# Shaping a nanobody against nickel superoxide dismutase

The surface covered by the nanobody had three parts: an exposed loop with hydrophobic side chains, a helix rich in acidic residues, and a neighboring helix near the C-terminus. It belonged to a bacterial nickel superoxide dismutase. All structures and binding effects described here were computed, and only experiments could confirm them.

Target sequence: MRKFLRRKHTIYFVAGAAAVFLAASYVHSHCQIPCGIYGDDTRFEIMSEHIDTIEKSMKMIDELSAKKEKDMNQIVRWVTNKEDHAAQLSEIITYYFMAQRIKPVSTAQNDAQKELYTKQVTLLHEMLVTTMQTKQSTDLTLIPKLRGQLHDFSHLYNEKAE

Starting nanobody: QVQLQESGGGLVQAGGSLRLSCAASGNVRPSNARGWYRQAPGKERELVAGIDQFDFTKYADSVKGRFTISRDNAKNTVYLQMNSLKPEDTAVYYCAVRVVNLGEPDDATYYWGQGTQVTVSS

Modelled complex:
């Protein structure tokens, strides 16, 4: 990814161009914008981007496959793209959320905490299964299902997040 | 590739209200987080309010209870309703869109509007 300017332009524009225009400033920094609006929540945005890419790949596979003369090189590239993004989504579900963010419950926690944990893990497993199904077909009905599962998980995750 | 157009700024008396709008165009998705930032003369740019794809919100402590962020995905627009305005709210207000880097989850690109002046007279 290309990073754009990490600088402030306020002084120069005020002095030289006040009547003309304020140019858009590009500010790129891990900490220049306050962290914590989303915590470590860029994972939810990344998961959504993976789902969008899987959907586009499914549509392109269907479109190219419906032509009388098939461009097999482009079809294979879209299939590979779909599987790569489904695999990356699966890694976030398993290695980031299930392994690191959703802690196993202890006997010291109350019934509500145990129930929330069970709902979170069950939904993550359902998302993983739906994600694997996206590798196996171009069934576009999987996409709103997966988006709905992600939406529901975001609420379960933030309901009891520290 | 992302263009942001802010509107709704201006001059208002203390205790008044303003509603800022930011229309986004280009390669912007509902999944992209949106925010309002402000910069007063001689101060650093600060987060005022943010909203994510699931409508979770965050506010600066100085504006909680007075400002409300919302979005309309059909119009690709984010709003900031500013009530009970104070002279301390005087600043240039910037709309921002965060675009994540799939390869580097902690490194994102921010796109900014040109800013709209909000001036609160006492």
């Amino acid at each position: 990814m290309r990073k754009f300017l990490r600088r402030k332009h306020t002084i120069y524009f005020v002095a030289g161009a006040a009547a003309v225009f304020l140019a858009a400033s590009y500010v790129h920094s891990h900490c220049q914008i306050p962290c914590g609006i989303y915590g470590d929540d860029t994972r939810f945005e990344i998961m959504s981007e993976h789902i969008d890419t899987i959907e586009k790949s499914m549509k392109m596979i269907d479109e190219l496959s419906a032509k009388k003369e098939k461009d097999m090189n482009q079809i294979v590239r879209w299939v590979t793209n779909k599987e790569d993004h489904a695999a990356q989504l699966s890694e976030i579900i398993t290695y980031y959320f299930m392994a690191q963010r959703i802690k196993p419950v202890s006997t010291a926690q109350n019934d509500a905490q145990k129930e929330l944990y069970t709902k979170q893990v069950t939904l993550l497993h359902e998302m993983l299964v739906t994600t694997m199904q996206t590798k196996q077909s171009t069934d576009l009905t999987l996409i709103p299902k997966l988006r709905g599962q992600l939406h529901d998980f975001s609420h379960l995750y933030n309901e009891k997040a520290e | 590739q992302v263009q942001l157009q802010e509107s709704g700024g201006g001059l208002v008396q203390a205790g008044g209200s303003l509603r800022l709008s930011c229309a986004a165009s280009g390669n912007v998705r509902p999944s992209n987080a949106r925010g309002w930032y402000r910069q007063a003369p001689g101060k650093e740019r600060e987060l005022v309010a943010g909203i994510d794809q699931f409508d979770f919100t965050k506010y600066a402590d100085s504006v909680k209870g007075r400002f409300t962020i919302s979005r309309d995905n059909a119009k690709n627009t984010v709003y900031l309703q500013m009530n009970s305005l104070k002279p301390e709210d005087t600043a240039v207000y910037y709309c921002a869109v965060r675009v994540v880097n799939l390869g580097e989850p902690d490194d994102a690109t921010y796109y900014w509007g040109q800013g709209t002046q909000v001036t609160v007279s006492s």

The target loop included I33 to Y38, the acidic helix presented D41, E45, E49 and D52, and the C-terminal helix offered a face from L150 to N158. Each mutant was built from, and compared with, the best design so far, called the working design.

## The target loop and the adjoining helix

The first mutant combined S31G, A33T and Y110W. In the binder's CDR1, S31 had hydrogen-bonded to target E49 and A33 had grazed target Y38 and E45, while Y110 in CDR3 had rested on target I33. The mutant was more likely to bind, by the model, and became the working design. In a shifted pose, G31 gave up the hydrogen bond, but T33 formed one with target E45 and met target I37. Binder W110 and framework Y37 both lay against target P34. The new contacts probably outweighed the loss, though no single change could be credited.

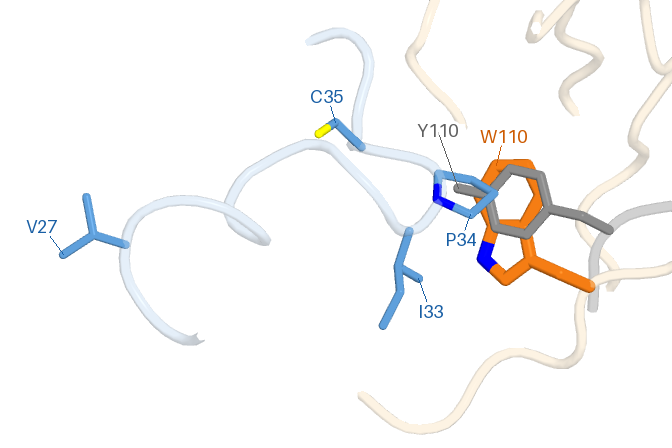
Y110W beside target I33, P34 and C35, with the old side chain gray, the new one orange and target residues blue. Here and below, any dashes link polar atoms that lie close in one sampled model; a bond that most other predictions lack is treated as absent in the text.

Next, G50V added a side chain at a CDR2 position that had only brushed target I37. The change was expected to enhance affinity and was kept. V50 itself made only light contact with target C35, G36 and I37, but the binder moved, bringing its F56 against target I37 and its V100 against target E49. Binder R98 traded a salt bridge to target D41 for a hydrogen bond to the backbone of target G39. The benefit may have come from this repositioning.

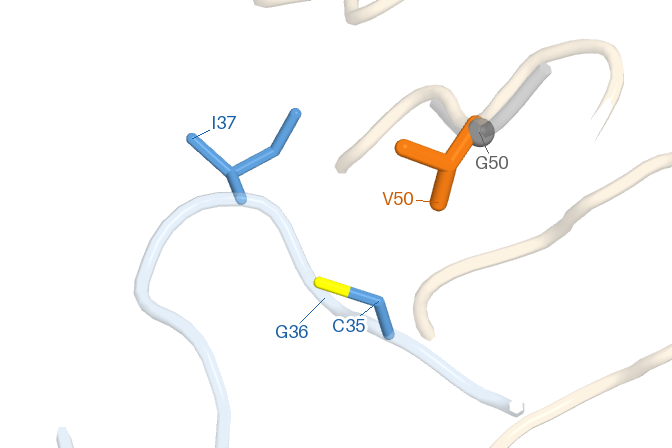
G50V beside target C35, G36 and I37.

Q53L was then paired with W110Y. Q53 in CDR2 had hydrogen-bonded to target S48 and the backbone of target F44, and W110 had covered target P34 and C35. By the model, this mutant was far less likely to bind, and it was discarded. It could not be placed reliably on the target. Because the starting design had accommodated Y110, suspicion fell on leucine, whose side chain cannot form hydrogen bonds, but the changes were not separated.

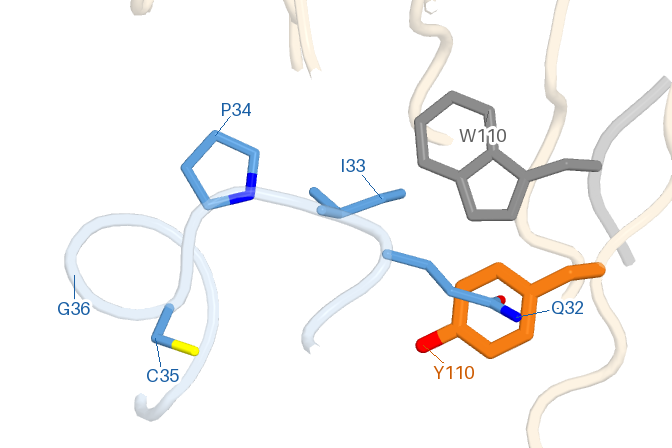
W110Y near target I33, P34 and C35.

D52A shortened a CDR2 aspartate that had leaned on target I37. This was expected to reduce affinity, so the working design stood. A52 touched target I37 and Y38, but the pose shifted: binder Y37 lost its hydrogen bond to the backbone of target C35, binder F54 left target F44, and binder F56 moved from target I37 to Y38. Those losses may have cost more than the new contacts returned.

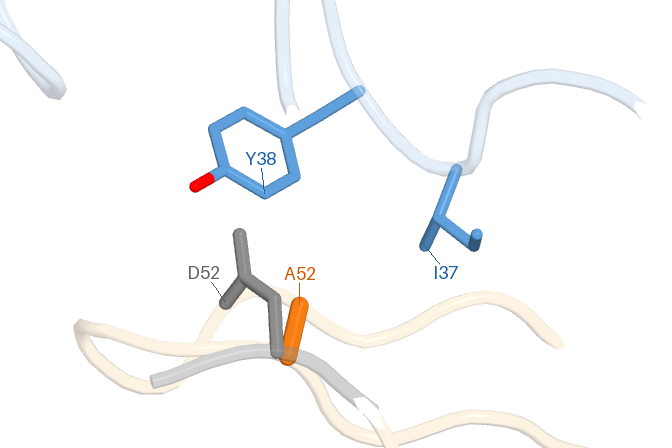
Binder change D52A beside target I37 and Y38.

## The center of the interface and CDR2

R98N replaced a CDR3 arginine that had formed a salt bridge with target E45, touched target T42 and hydrogen-bonded to the backbone of target G39. The change was expected to reduce affinity sharply and was dropped. No dependable pose emerged. Asparagine is short and neutral, and presumably could neither reach the acidic helix nor complement its charge.

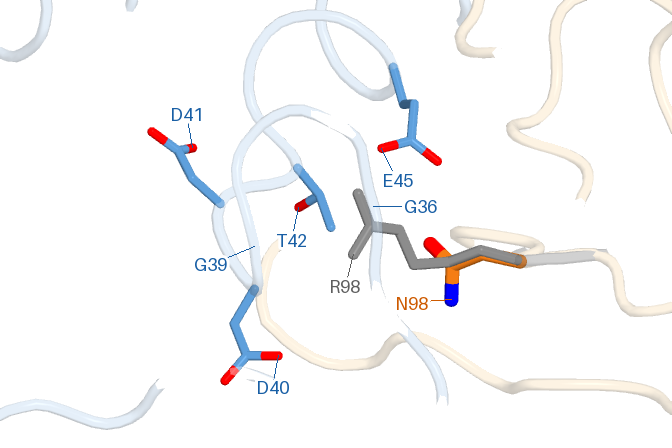
R98N, with the mutant laid onto the earlier design's pose, near target G39, D41, T42 and E45.

Another mutant placed two tyrosines in CDR2, through D52Y and F54Y. Binder D52 had contacted target I37, and F54 had nestled among target F44, L150, H151 and S154. The mutant was much less likely to bind, by the model, and was set aside. Y52 reached target I37 and D41 and hydrogen-bonded to the backbone of target G36, while Y54 kept the C-terminal helix but lost target F44. Binder Y37 also lost its hold on target P34 and C35. Added bulk may have displaced the binder from the loop, although either tyrosine could have been responsible.

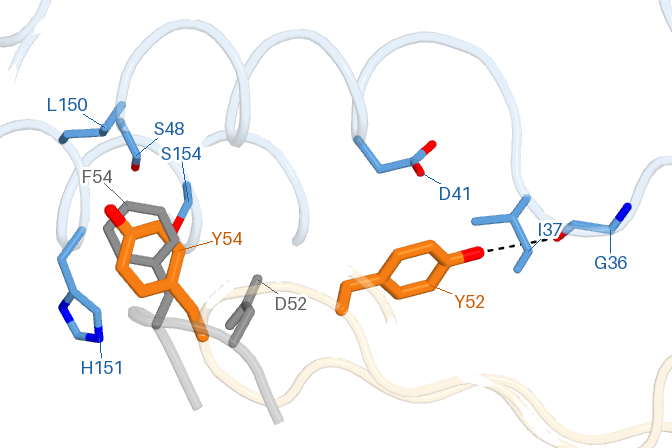
F54Y and D52Y among target G36, I37, D41, L150, H151 and S154.

V50G, I51A and D52A together trimmed three consecutive CDR2 residues. V50 had skimmed the target loop, I51 had held no steady contact, and binder D52 had rested on target I37. The combination was expected to enhance affinity and became the working design. A52 lay against target I37 and Y38, binder Q53 gained a hydrogen bond to target Y38, and the backbone of binder F54 gained one to target H155. D52A alone had been unfavorable, and V50G undid an earlier gain, so the effects seemed to depend on context. Perhaps trimming all three let CDR2 settle differently.

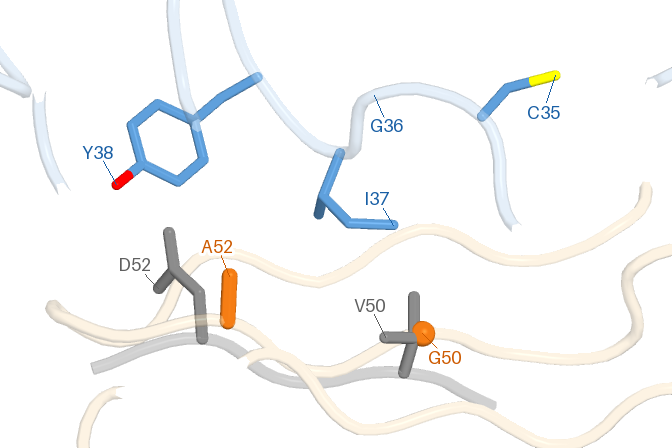
D52A and V50G beside target C35, G36, I37 and Y38.

## The flanks of the interface

The next mutant carried T33S, F56L and W110Y. Binder T33 had hydrogen-bonded to target E45, F56 had spanned target Y38, S154, H155 and N158, and W110 had covered target I33 and P34. Binding was far less likely, by the model, and none of the changes was kept. The pose was too uncertain to assign contacts. Losing the ring that linked the target loop to the C-terminal helix was one plausible cause, but the other changes may have contributed.

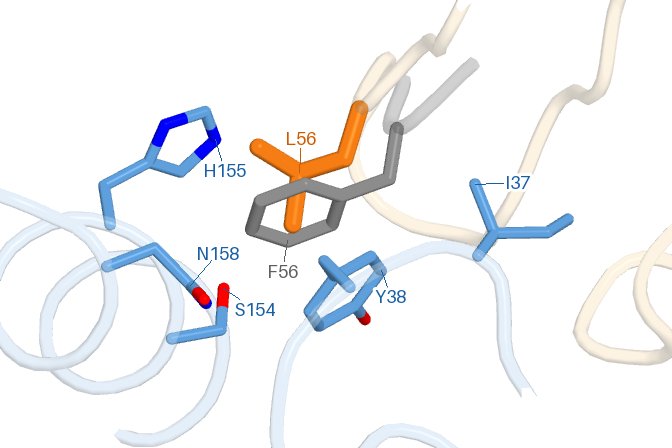
F56L near target Y38, S154, H155 and N158.

R29K and L102F altered two residues facing the acidic helix. R29 in CDR1 had formed salt bridges with target E49 and D52, and L102 in CDR3 had touched target I46, E49 and H50. Affinity was expected to stay about the same, and the working design was unchanged. K29 preserved both salt bridges, while F102 exchanged target I46 for H85. Elsewhere, binder P105 lost a backbone hydrogen bond to target T42, and binder D106 lost a salt bridge to target R43. Conserving charge at one position and hydrophobicity at the other probably limited the net effect.

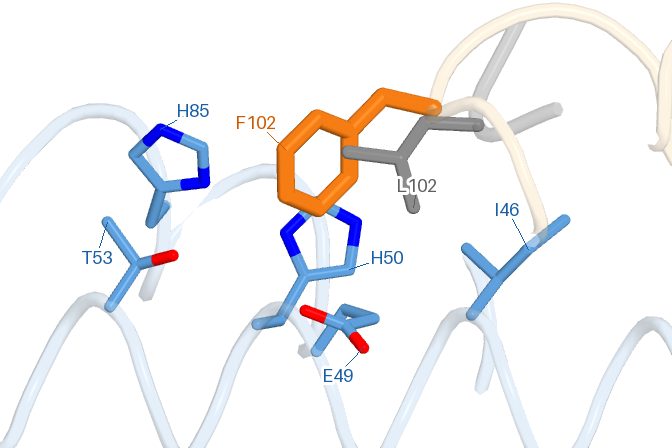
L102F among target I46, E49, H50 and H85.

F54L, F56G and A108V followed. Both CDR2 phenylalanines had lain along the target's C-terminal helix, F54 by L150, H151 and S154 and F56 by S154, H155 and N158, whereas A108 in CDR3 had no lasting contact. The changes were expected to reduce affinity greatly and were abandoned. The model found no convincing placement. Removing both rings likely stripped away much of the packing on this helix, although an effect of A108V could not be excluded.

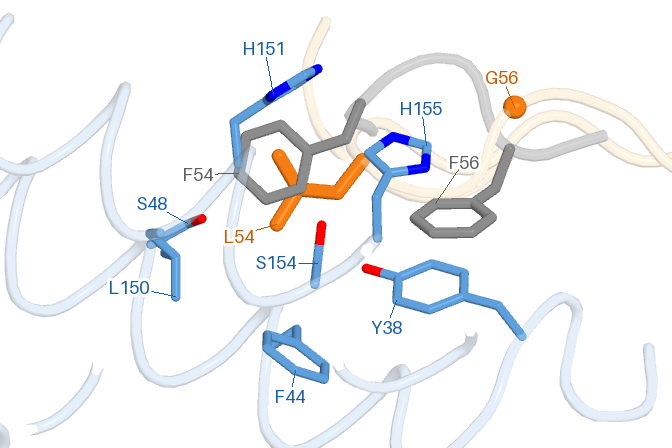
F54L and F56G, with the mutant laid onto the earlier design's pose, near target Y38, L150, H151, S154 and H155.

Q53N and K58I also fell in CDR2. Q53 had hydrogen-bonded to target Y38, S48 and the F44 backbone, while K58 had lain across target I37 and bonded to the backbone of target G36. This mutant was much less likely to bind, by the model, and was rejected. Its position on the target remained unresolved. Asparagine may have been too short for glutamine's partners, and isoleucine lacks lysine's hydrogen-bonding tip, so either change could have mattered.

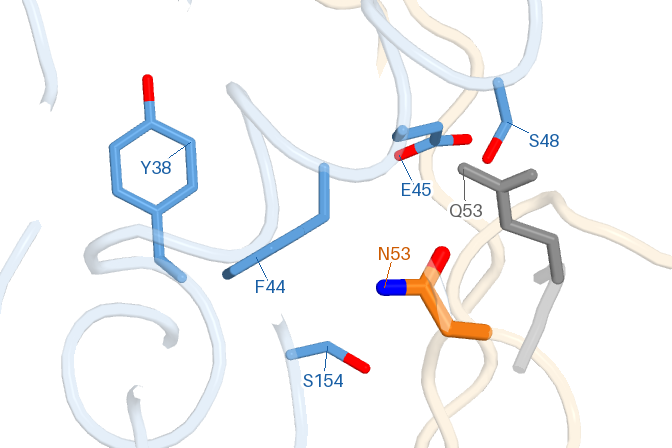
Q53N near target Y38, F44, E45 and S48.

G50S and D107S introduced two serines. Binder G50 had grazed target I37, and D107 in CDR3 had made no stable contact. A large reduction in affinity was expected, and the working design stayed. Neither serine found a new partner, but the pose moved. Binder A52 and K58 lost target I37, and binder Q53 lost its bond to target Y38, although new backbone hydrogen bonds formed to the acidic helix. Contacts at the changed positions did not explain so large an effect.

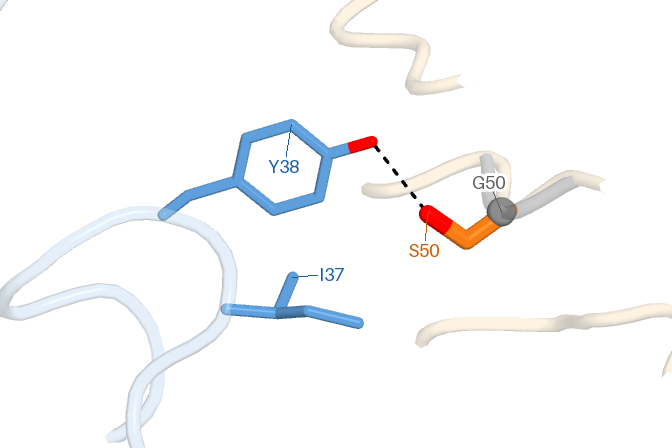
G50S, with the old binder laid onto the new pose, beside target I37 and Y38.

## The acidic helix

A52F was combined with R98N. Binder A52 had fitted against target I37 and Y38, and R98 had touched target T42 while forming salt bridges with target D41 and E45. The mutant was far less likely to bind, by the model, and was not retained. No trustworthy pose was obtained. R98N alone had been very damaging in an earlier design, so little could be inferred about A52F.

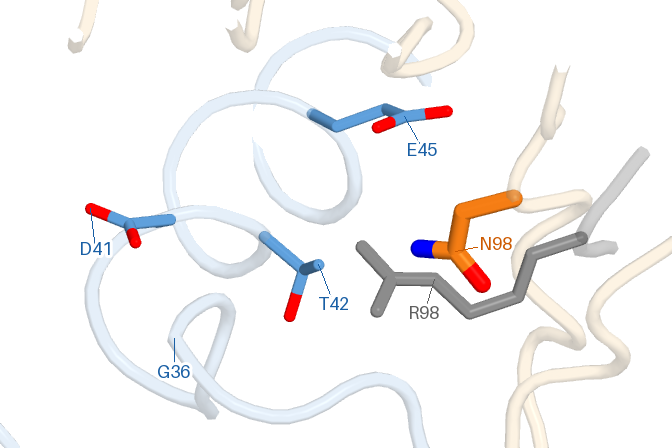
R98N near target G36, D41, T42 and E45.

R98I changed only that arginine, the partner of target D41, T42 and E45. It was expected to reduce affinity severely and was discarded. Again the complex could not be modelled with confidence. A hydrophobic side chain had fared as poorly as a neutral polar one, suggesting that these carboxylates needed a positive partner.

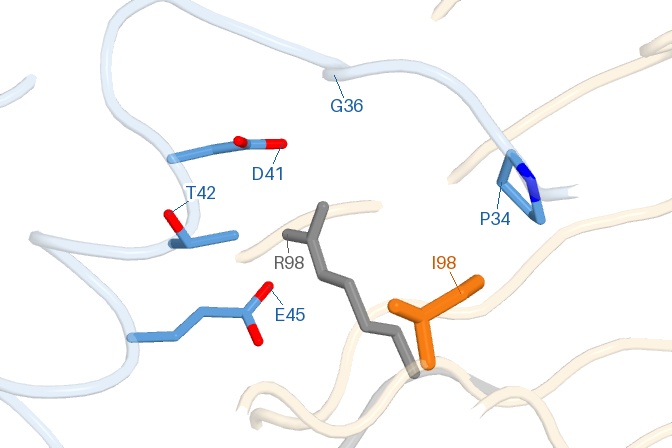
R98I, with the mutant laid onto the earlier design's pose, near target D41, T42 and E45.

R29K and R98K exchanged two binder arginines for lysines. R29 had paired with target E49 and D52, and R98 with target D41 and E45. The mutant was more likely to bind, by the model, and became the working design. The salt bridges survived, K98 added a hydrogen bond to target T42, and binder D106 met target I46, although binder V100 and P105 lost contacts with T42. Lysine may have delivered the same charge with a better fit at position 98, but R98K was never tested alone.

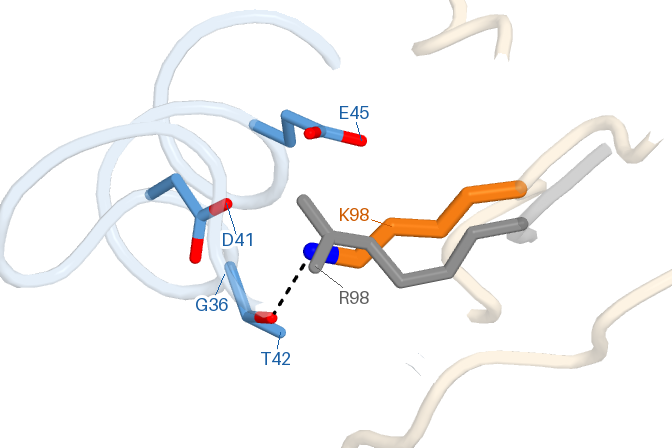
R98K beside target D41, T42 and E45.

## The whole interface

This working design was the best overall, with a confidently predicted interface, and was far more likely to bind than the start, by the model. It carried R29K, S31G, A33T, I51A, D52A, R98K and Y110W.

Final nanobody: QVQLQESGGGLVQAGGSLRLSCAASGNVKPGNTRGWYRQAPGKERELVAGAAQFDFTKYADSVKGRFTISRDNAKNTVYLQMNSLKPEDTAVYYCAVKVVNLGEPDDATWYWGQGTQVTVSS

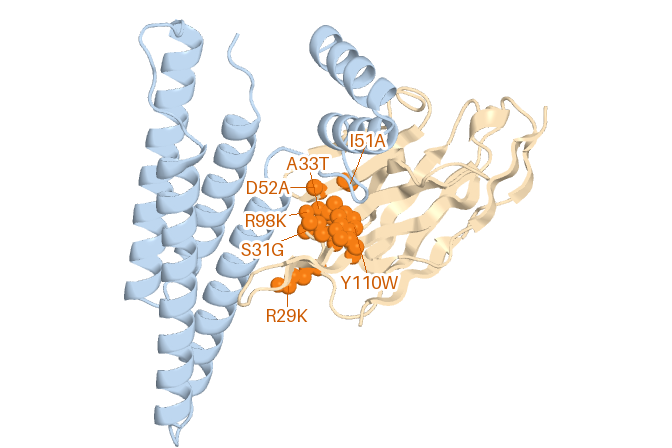
The final complex, with the target pale blue, the binder pale orange and side chains that differ from the start shown as orange spheres.

The predictions favored positive charge facing the target's acidic helix. The evidence was clearest at binder position 98, where lysine or arginine paired with target E45 and usually D41. Either residue also served at position 29, opposite target E49 and D52. Binder T33 and Q53 supplied hydrogen bonds, and V100 and L102 added hydrophobic contact around target I46.

On either side, the favored designs used aromatic rings: binder F54 and F56 on the C-terminal helix, and binder Y37, W110 and W112 around target I33 and P34. Small residues at binder positions 50 to 52 were favored as a set, with binder K58 holding the target loop nearby. The predictions argued most directly against neutral replacements at position 98. Less directly, because the changes came in combinations, they also argued against replacing Q53, removing the CDR2 rings or putting a bulky residue at binder position 52.